Side-chain replacements in a minibinder for a WYL domain-containing protein

The target was a WYL domain-containing protein from Oceanospirillales, possibly a single domain of it.

Target sequence: MTGRALEVRYLSRSKSEMHDFILHPQGIVVRYRVTYLLAMAGDYDDVRQFALNRIHSARISEQPGRVNPGFRLQAYVHSGAFGYPMSPEPVVLRARVRPAVAWLLRETPLSESQVLSAEADAGGWYQLEARVPDDRQTQWWLQSMGAEIDVLEPRAWRDAIHRQARQILGQETGEAK

Starting binder sequence: NKLYEFLKNNPDIALKYIRKYLLEEYRKKYGFFALGIPPYTWEEAIKLVAEIIEKEGEPEEVLQ

Predicted structure:
């Protein structure tokens, strides 16, 4: 990639001050309504996250874009930079899903190991099994499906989802304080 | 190619449209139930935004 470096004015999160960076773009990610520019800053090789809503201005730099030959965008996203600490091994997810989620999973499988039943059962559920990462992005995806997914295994994940649901309902009654 | 090259050379404008359109287009297509959001390279994001603008018409603020 022969990308160009950018001169960026950025509002620092730790202080309400504008800072100037020379950024070497590596990618764009969207997470929970925030879009980030992934870039190296100056001469440093670590890839950092710059929220687009904090970029005040940007222009093409006279400095050439740097390449980090060891950086892989997909690996960076899955390395836990955007999630909780990960188990070193994938986890077997067993779940049942409603038709809309089944349709989505046929279009975008969770992993190469995904098995999804061809037809719904009498209760309107499709059976799902896949090896998935044990990370925050996976947990957030499962939570985002709400009642359209019923996680069966791992039991710890099922229990955590149910605990969260009970806490949400407790807000309605005001008893879980 | 013309809008794509313009955006490549004007990152301030490109970043505004990436922020504005990338999240909204993704949510429109996949809704809140989407399985993650795939990362884009810098060039892929600009190309996608350029295609969105050309398909849906150009807002006046893009070219000022």
């Amino acid at each position: 990639m022969t990308g160009r470096a950018l001169e960026v004015r950025y509002l620092s999160r730790s202080k309400s001050e504008m800072h100037d960076f020379i950024l070497h773009p590596q990618g764009i990610v969207v997470r929970y309504r925030v879009t980030y520019l992934l870039a190296m800053a100056g001469d440093y090789d670590d890839v950092r996250q710059f929220a687009l809503n904090r970029i005040h201005s940007a222009r093409i730099s006279e400095q050439p874009g740097r390449v980090n030959p060891g950086f892989r965008l997909q690996a960076y996203v899955h390395s836990g930079a955007f999630g909780y600490p990960m188990s070193p091994e994938p986890v077997v997810l067993r779940a049942r899903v409603r038709p809309a989620v089944a349709w989505l999973l046929r279009e975008t499988p969770l992993s190469e190991s995904q098995v999804l039943s061809a037809e719904a059962d009498a209760g309107g559920w499709y059976q799902l099994e896949a090896r998935v990462p044990d990370d925050r992005q996976t947990q957030w995806w499962l939570q985002s499906m709400g009642a359209e997914i019923d996680v069966l295994e791992p039991r710890a994940w099922r229990d955590a989802i149910h605990r969260q649901a009970r806490q949400i309902l407790g807000q309605e009654t005001g008893e879980a304080k | 190619n013309k809008l794509y090259e313009f955006l490549k050379n004007n990152p301030d404008i490109a970043l505004k449209y990436i922020r504005k359109y990338l999240l909204e287009e993704y949510r429109k297509k996949y809704g809140f139930f989407a399985l993650g959001i795939p990362p884009y390279t810098w060039e892929e994001a600009i190309k996608l935004v350029a295609e969105i603008i050309e398909k849906e018409g150009e807002p006046e603020e893009v070219l000022q």

All structures here were computed, and every binding outcome is a prediction drawn from them, not a measurement.

The R19Q+T41S change was predicted to be neutral for binding. On the binder's second helix, Q19 lay against target L52 and N53 as arginine had, suggesting that the charge was dispensable. Binder position 41, in a short strand, only grazed the target with either side chain. The pose shifted, but the starting design remained the running best.

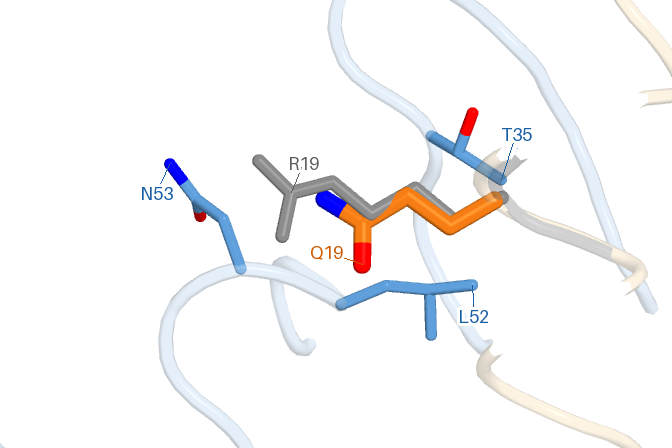
R19Q beside target T35, L52 and N53, with the old side chain gray, the new one orange and target residues blue. These views use one predicted model apiece and draw its polar contacts as dashes; only those that persist from model to model count as bonds in the text.

The L15F+F33D+A45R variant's predicted affinity decreased sharply. Binder L15 had rested against target L52 and I55, the loop residue F33 against target S144, and A45, on the third helix, against target I28. The variant could not be placed reliably on the target. Added bulk or charge might have been responsible, but this candidate alone could not tell the replacements apart.

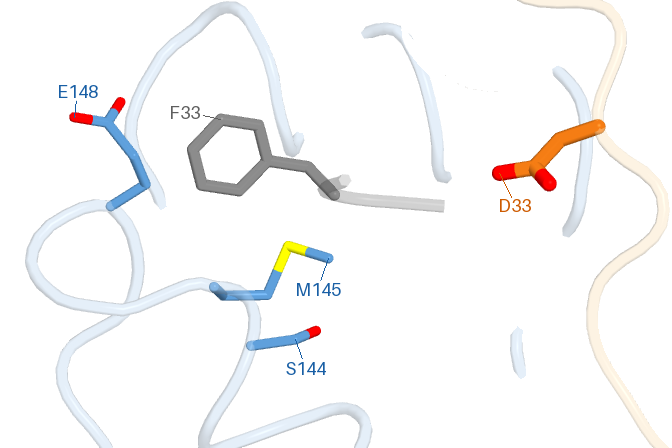
F33D with target S144, M145 and E148.

For L15V+R27E+F33Y, the predicted binding outlook was neutral. The smaller V15 still reached target L52 and I55. Binder R27 had sat near the like-charged target R33, and glutamate turned that pairing into a salt bridge. Binder Y33 left target S144 for target R33 and made a backbone hydrogen bond to W141, while binder I18 lost touch with target I28. Gains and losses may have cancelled, and nothing was carried forward.

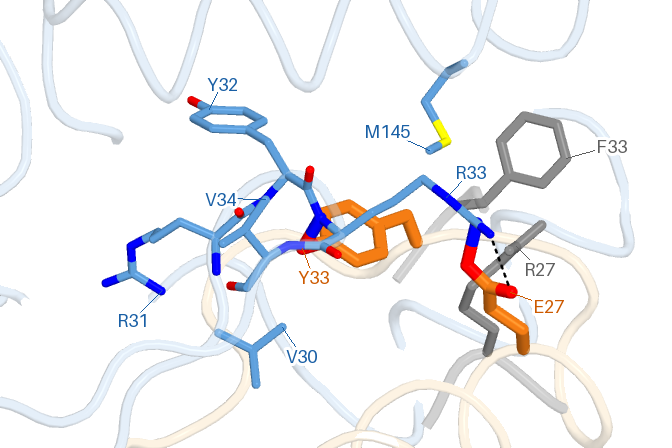
F33Y and R27E near target V30, R31, Y32, R33, V34 and M145.

The L15K+G36P change was predicted to hurt binding badly, and no dependable pose emerged. Lysine brought a charge to the position facing the hydrophobic target residues L52 and I55. Binder G36 had no consistent target contact, but proline permits far fewer backbone shapes than glycine and could have distorted the loop. Either replacement might have done the damage.

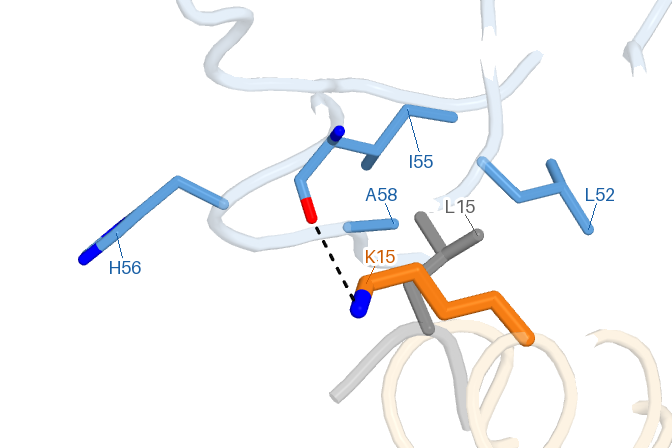
L15K with target L52, I55, H56 and A58.

The A45R variant's predicted affinity fell steeply, again without a reliable pose. The binder's alanine had fitted against target I28, and a long, charged side chain probably had no room at that hydrophobic spot. Tested alone, A45R was enough to account for the earlier L15F+F33D+A45R result, leaving the other two replacements unjudged.

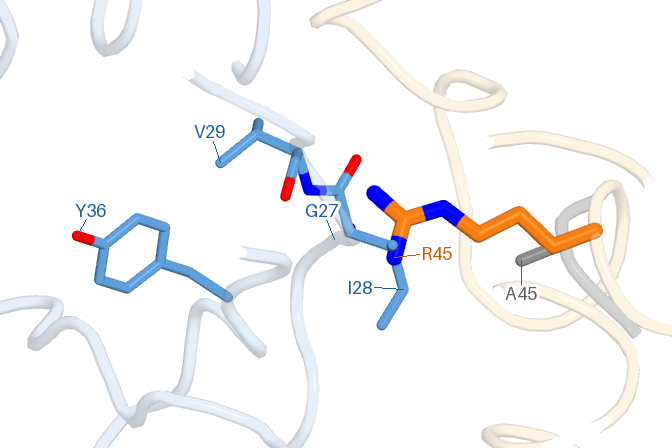
A45R with target G27, I28, V29 and Y36.

With F33L, the outlook for binding was predicted to be unchanged. The binder's loop residue traded contact with target S144 for contact with W141, whose broad ring suits a hydrophobic partner. An aromatic side chain seemed unnecessary at this binder position.

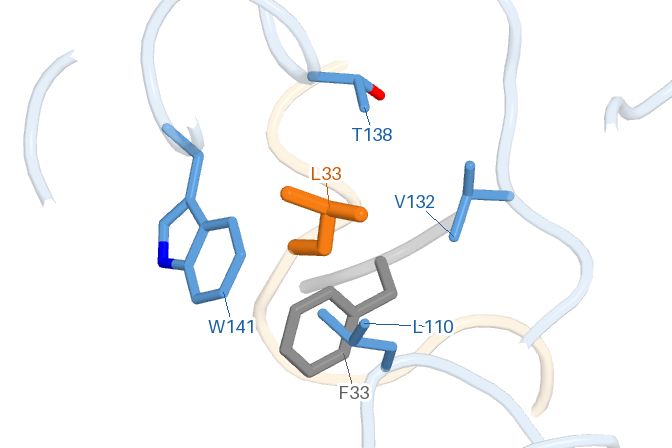
F33L with target L110, V132, T138 and W141.

The F32M+F33A change was predicted to have little effect on binding. Binder F32 had lacked a steady partner, whereas M32 made a backbone hydrogen bond to target W141. Binder A33 did so too, and nestled against target L104 and W141 in place of S144. The loop apparently could rearrange to compensate for a lost ring.

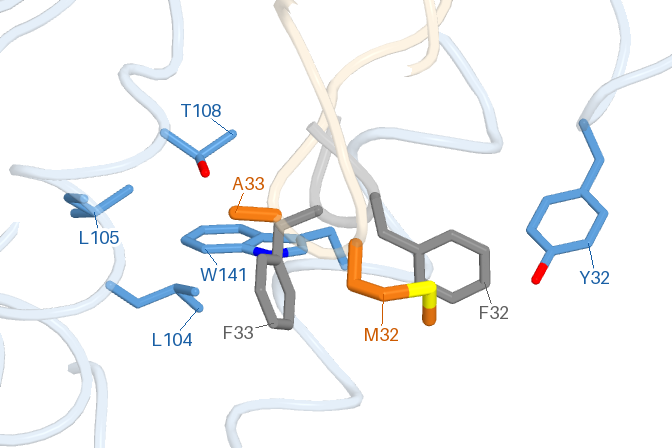
F33A and F32M near target Y32, L104, L105, T108 and W141.

The F33H variant's predicted affinity was maintained. Like alanine, histidine left target S144, touched L104 and W141, and hydrogen-bonded to W141 through the backbone. Such different side chains giving similar results suggested a permissive position. The starting design was still the running best.

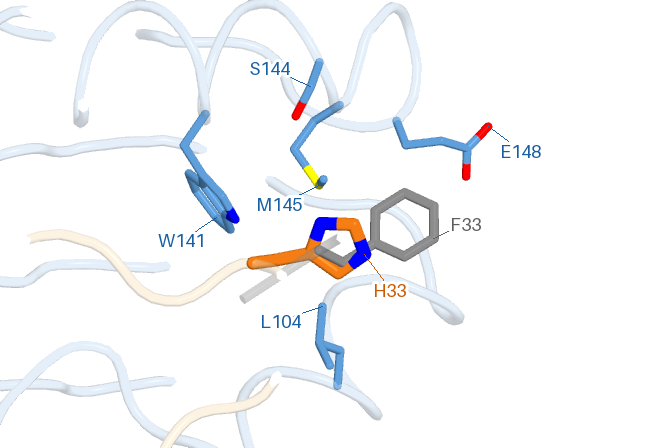
F33H with target L104, W141, S144, M145 and E148.

For I18F+Y40D, the predicted binding outlook was negative, and the pose was uncertain. Binder I18 had sat against target I28 and L52, where a ring might have been too bulky. Binder Y40 had formed a backbone-to-backbone hydrogen bond with target I28, and aspartate, which favors strands poorly, might have unsettled it. The two effects could not be separated.

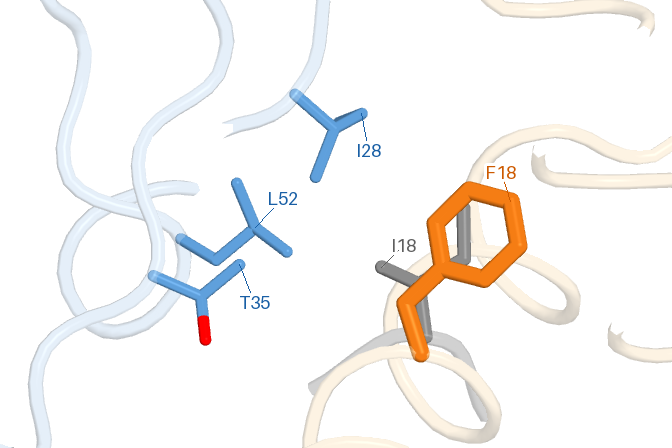
I18F with target I28, T35 and L52.

The K8M+L23R change was predicted to help binding, and this candidate became the running best. Position 8, on the binder's first helix, only brushed target I60 before and after. Binder R23 kept leucine's contact with target R33 and also reached V30, despite bringing like charges together. The pose shifted, placing binder F32 against target T108 and L110, and binder F33 against L110. The extra packing may have outweighed the repulsion, though neither replacement was tested alone.

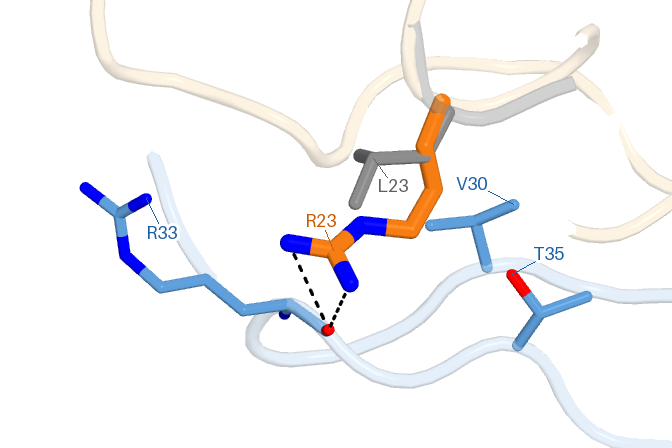
L23R with target V30, R33 and T35.

The P38M variant's predicted affinity increased, making it the running best. In the binder's strand, proline had touched target P88; methionine instead formed a backbone-to-backbone hydrogen bond with target V30. Proline has no amide hydrogen and fits strand pairing poorly, so its removal plausibly let the two strands join more fully. As the pose shifted, binder Y26 settled against target V30 and Y32 and hydrogen-bonded to the Y32 backbone. Binder R23 left V30, and binder F32 and F33 left L110.

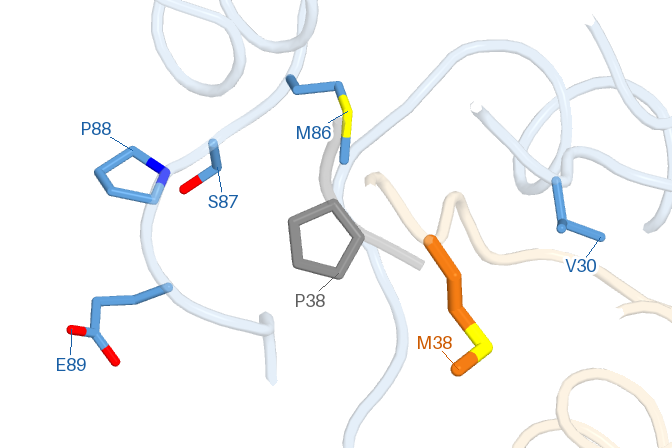
P38M with target V30, M86, S87, P88 and E89.

With P39I, the predicted outlook for binding was positive, and the replacement joined the running best. Binder P39 had by then touched only L73 on a target helix, while isoleucine reached L73, Q74 and V77. Being branched and hydrophobic, it probably suited both the strand and that surface. Binder I37, M38 and F33 gained packing with target V29, V30 and T108 respectively, although binder L35 lost its packing with target T138, and Y40 with target I28.

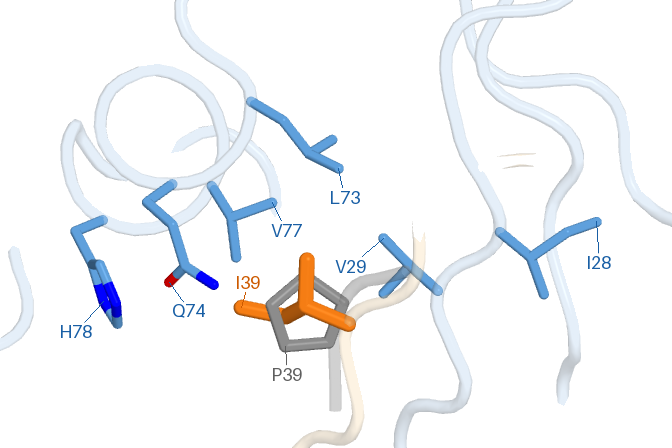
P39I with target I28, V29, L73, Q74, V77 and H78.

The D12Q+R19Y+L35T change was predicted to improve binding, and all three replacements were carried forward. Binder Q12 preserved aspartate's contact with target S57 and its hydrogen bond to the A58 backbone. Binder Y19 kept target L52 and exchanged N53 for target T35. In the binder's loop, the smaller T35 retained target P133 but gave up L110 and W141. Meanwhile, binder R23 gained hydrogen bonds to target T35 and the backbone of target R31 and Y32. That network may explain the gain, but no single replacement could be credited.

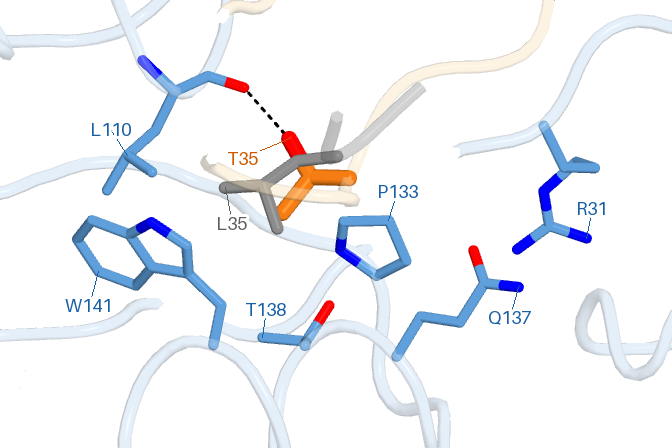
L35T with target R31, L110, P133, Q137, T138 and W141.

The W42Y variant's predicted affinity held steady. On the binder's third helix, tryptophan had covered target L6, P25, I28 and L37. Tyrosine kept all but L6, and binder L15 slipped away from target L52. The smaller ring seemed sufficient for this hydrophobic patch, but the running best retained W42.

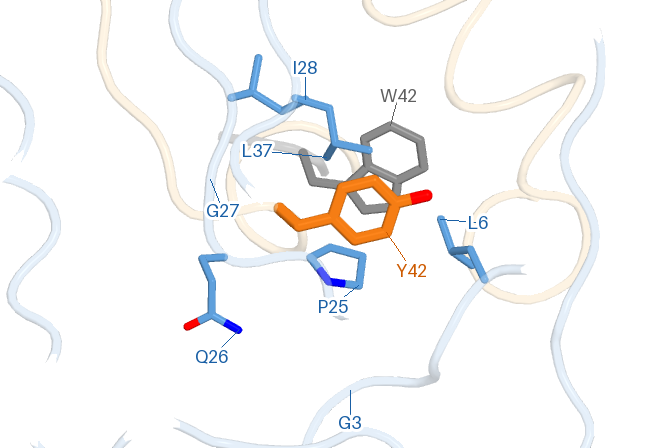
W42Y with target G3, L6, P25, Q26, G27, I28 and L37.

For L15T+M38I+Y40M, the predicted binding outlook was strongly negative. Binder I38 and M40 preserved the backbone bonds to target V30 and I28, and I38 still leaned on V30. Binder T15, however, lost target I55 and scarcely reached L52, and the hydrogen bonds from binder R23 disappeared. Valine had kept both hydrophobic contacts at position 15, so threonine's polarity was a plausible culprit, though it was not isolated.

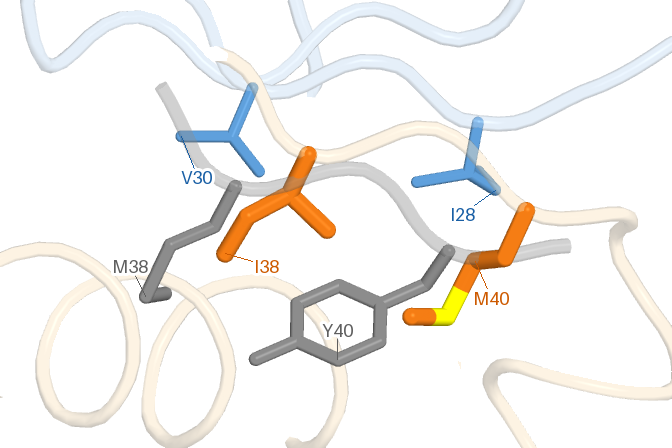
M38I and Y40M with target I28 and V30.

The F32R+Y40D+E43A change was predicted to weaken binding greatly. Binder position 32 moved from target L104 to T108. D40 lost the backbone bond to target I28 and only skimmed Q26, G27 and L73. Binder E43 had touched target T2 and hydrogen-bonded to the G3 backbone; alanine did neither and merely grazed M1. Binder R23 also lost its bonds to target R31 and T35, and new contacts from binder I37 and M38 apparently did not compensate. Both candidates containing Y40D fared worse, which cast suspicion on it without proving it responsible.

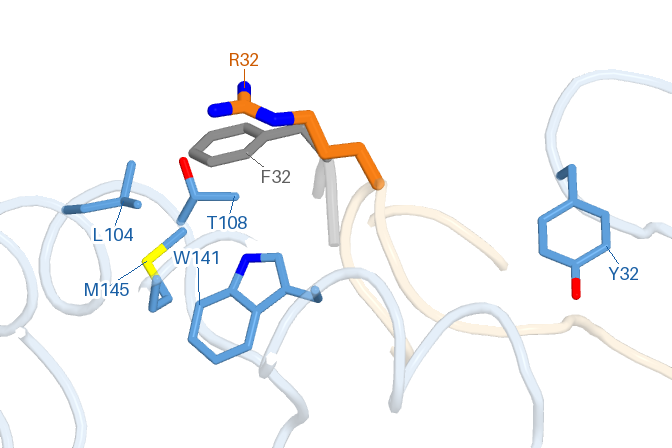
F32R with target Y32, L104, T108, W141 and M145.

The Y26R variant's predicted affinity stayed about the same. Arginine lay along target V30, R31 and Y32 as the binder's tyrosine had, presumably using its long aliphatic portion, but lacked the hydrogen bond to the Y32 backbone. Binder R23 lost its bonds to the target backbone, and binder I18 left target L52. The contacts did not explain why these losses cost so little. Y26 was retained.

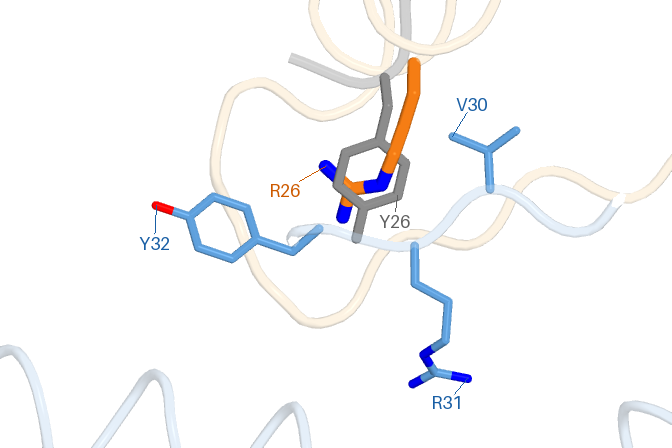
Y26R with target V30, R31 and Y32.

The overall best design carried K8M+D12Q+R19Y+L23R+L35T+P38M+P39I. It was predicted to bind far better than the starting design, with a confidently modelled interface.

Final binder sequence: NKLYEFLMNNPQIALKYIYKYLREEYRKKYGFFATGIMIYTWEEAIKLVAEIIEKEGEPEEVLQ

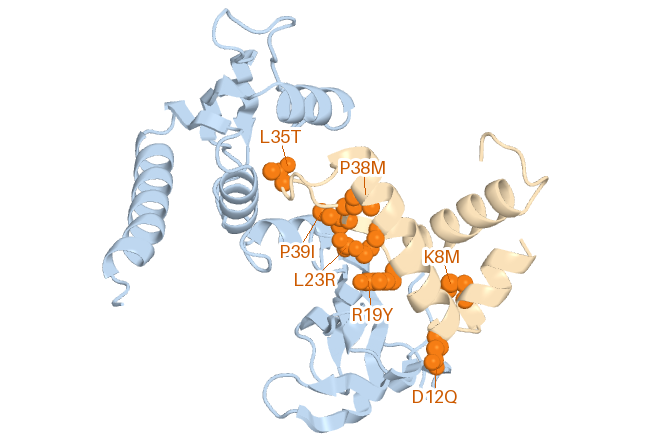
The final complex, with the target pale blue, the binder pale orange and the side chains that differ from the start as orange spheres.

The predictions favored a binder strand paired with the target's strand, through backbone bonds from binder positions 38 and 40 to target V30 and I28. Methionine at 38 and isoleucine at 39, the latter facing target L73, Q74 and V77, each outperformed proline and gave the clearest individual gains.

Around that strand, the favored design was largely hydrophobic. It placed aliphatic side chains at binder positions 15, 18 and 22 against target L52, I55, I28 and V30, an aromatic ring at 42 over target P25, I28 and L37, and a small alanine at 45 against target I28. Binder P11 and Y19 extended the packing, while Q12, R23, Y26 and E43 supplied hydrogen bonds to the target backbone, although position 26 also accepted arginine. Binder position 33 tolerated varied side chains.

The predictions argued most clearly against arginine at binder position 45 and for removing the prolines at 38 and 39. On weaker evidence from combined replacements, they also discouraged polar or charged residues at 15, phenylalanine at 18, proline at 36 and aspartate at 40.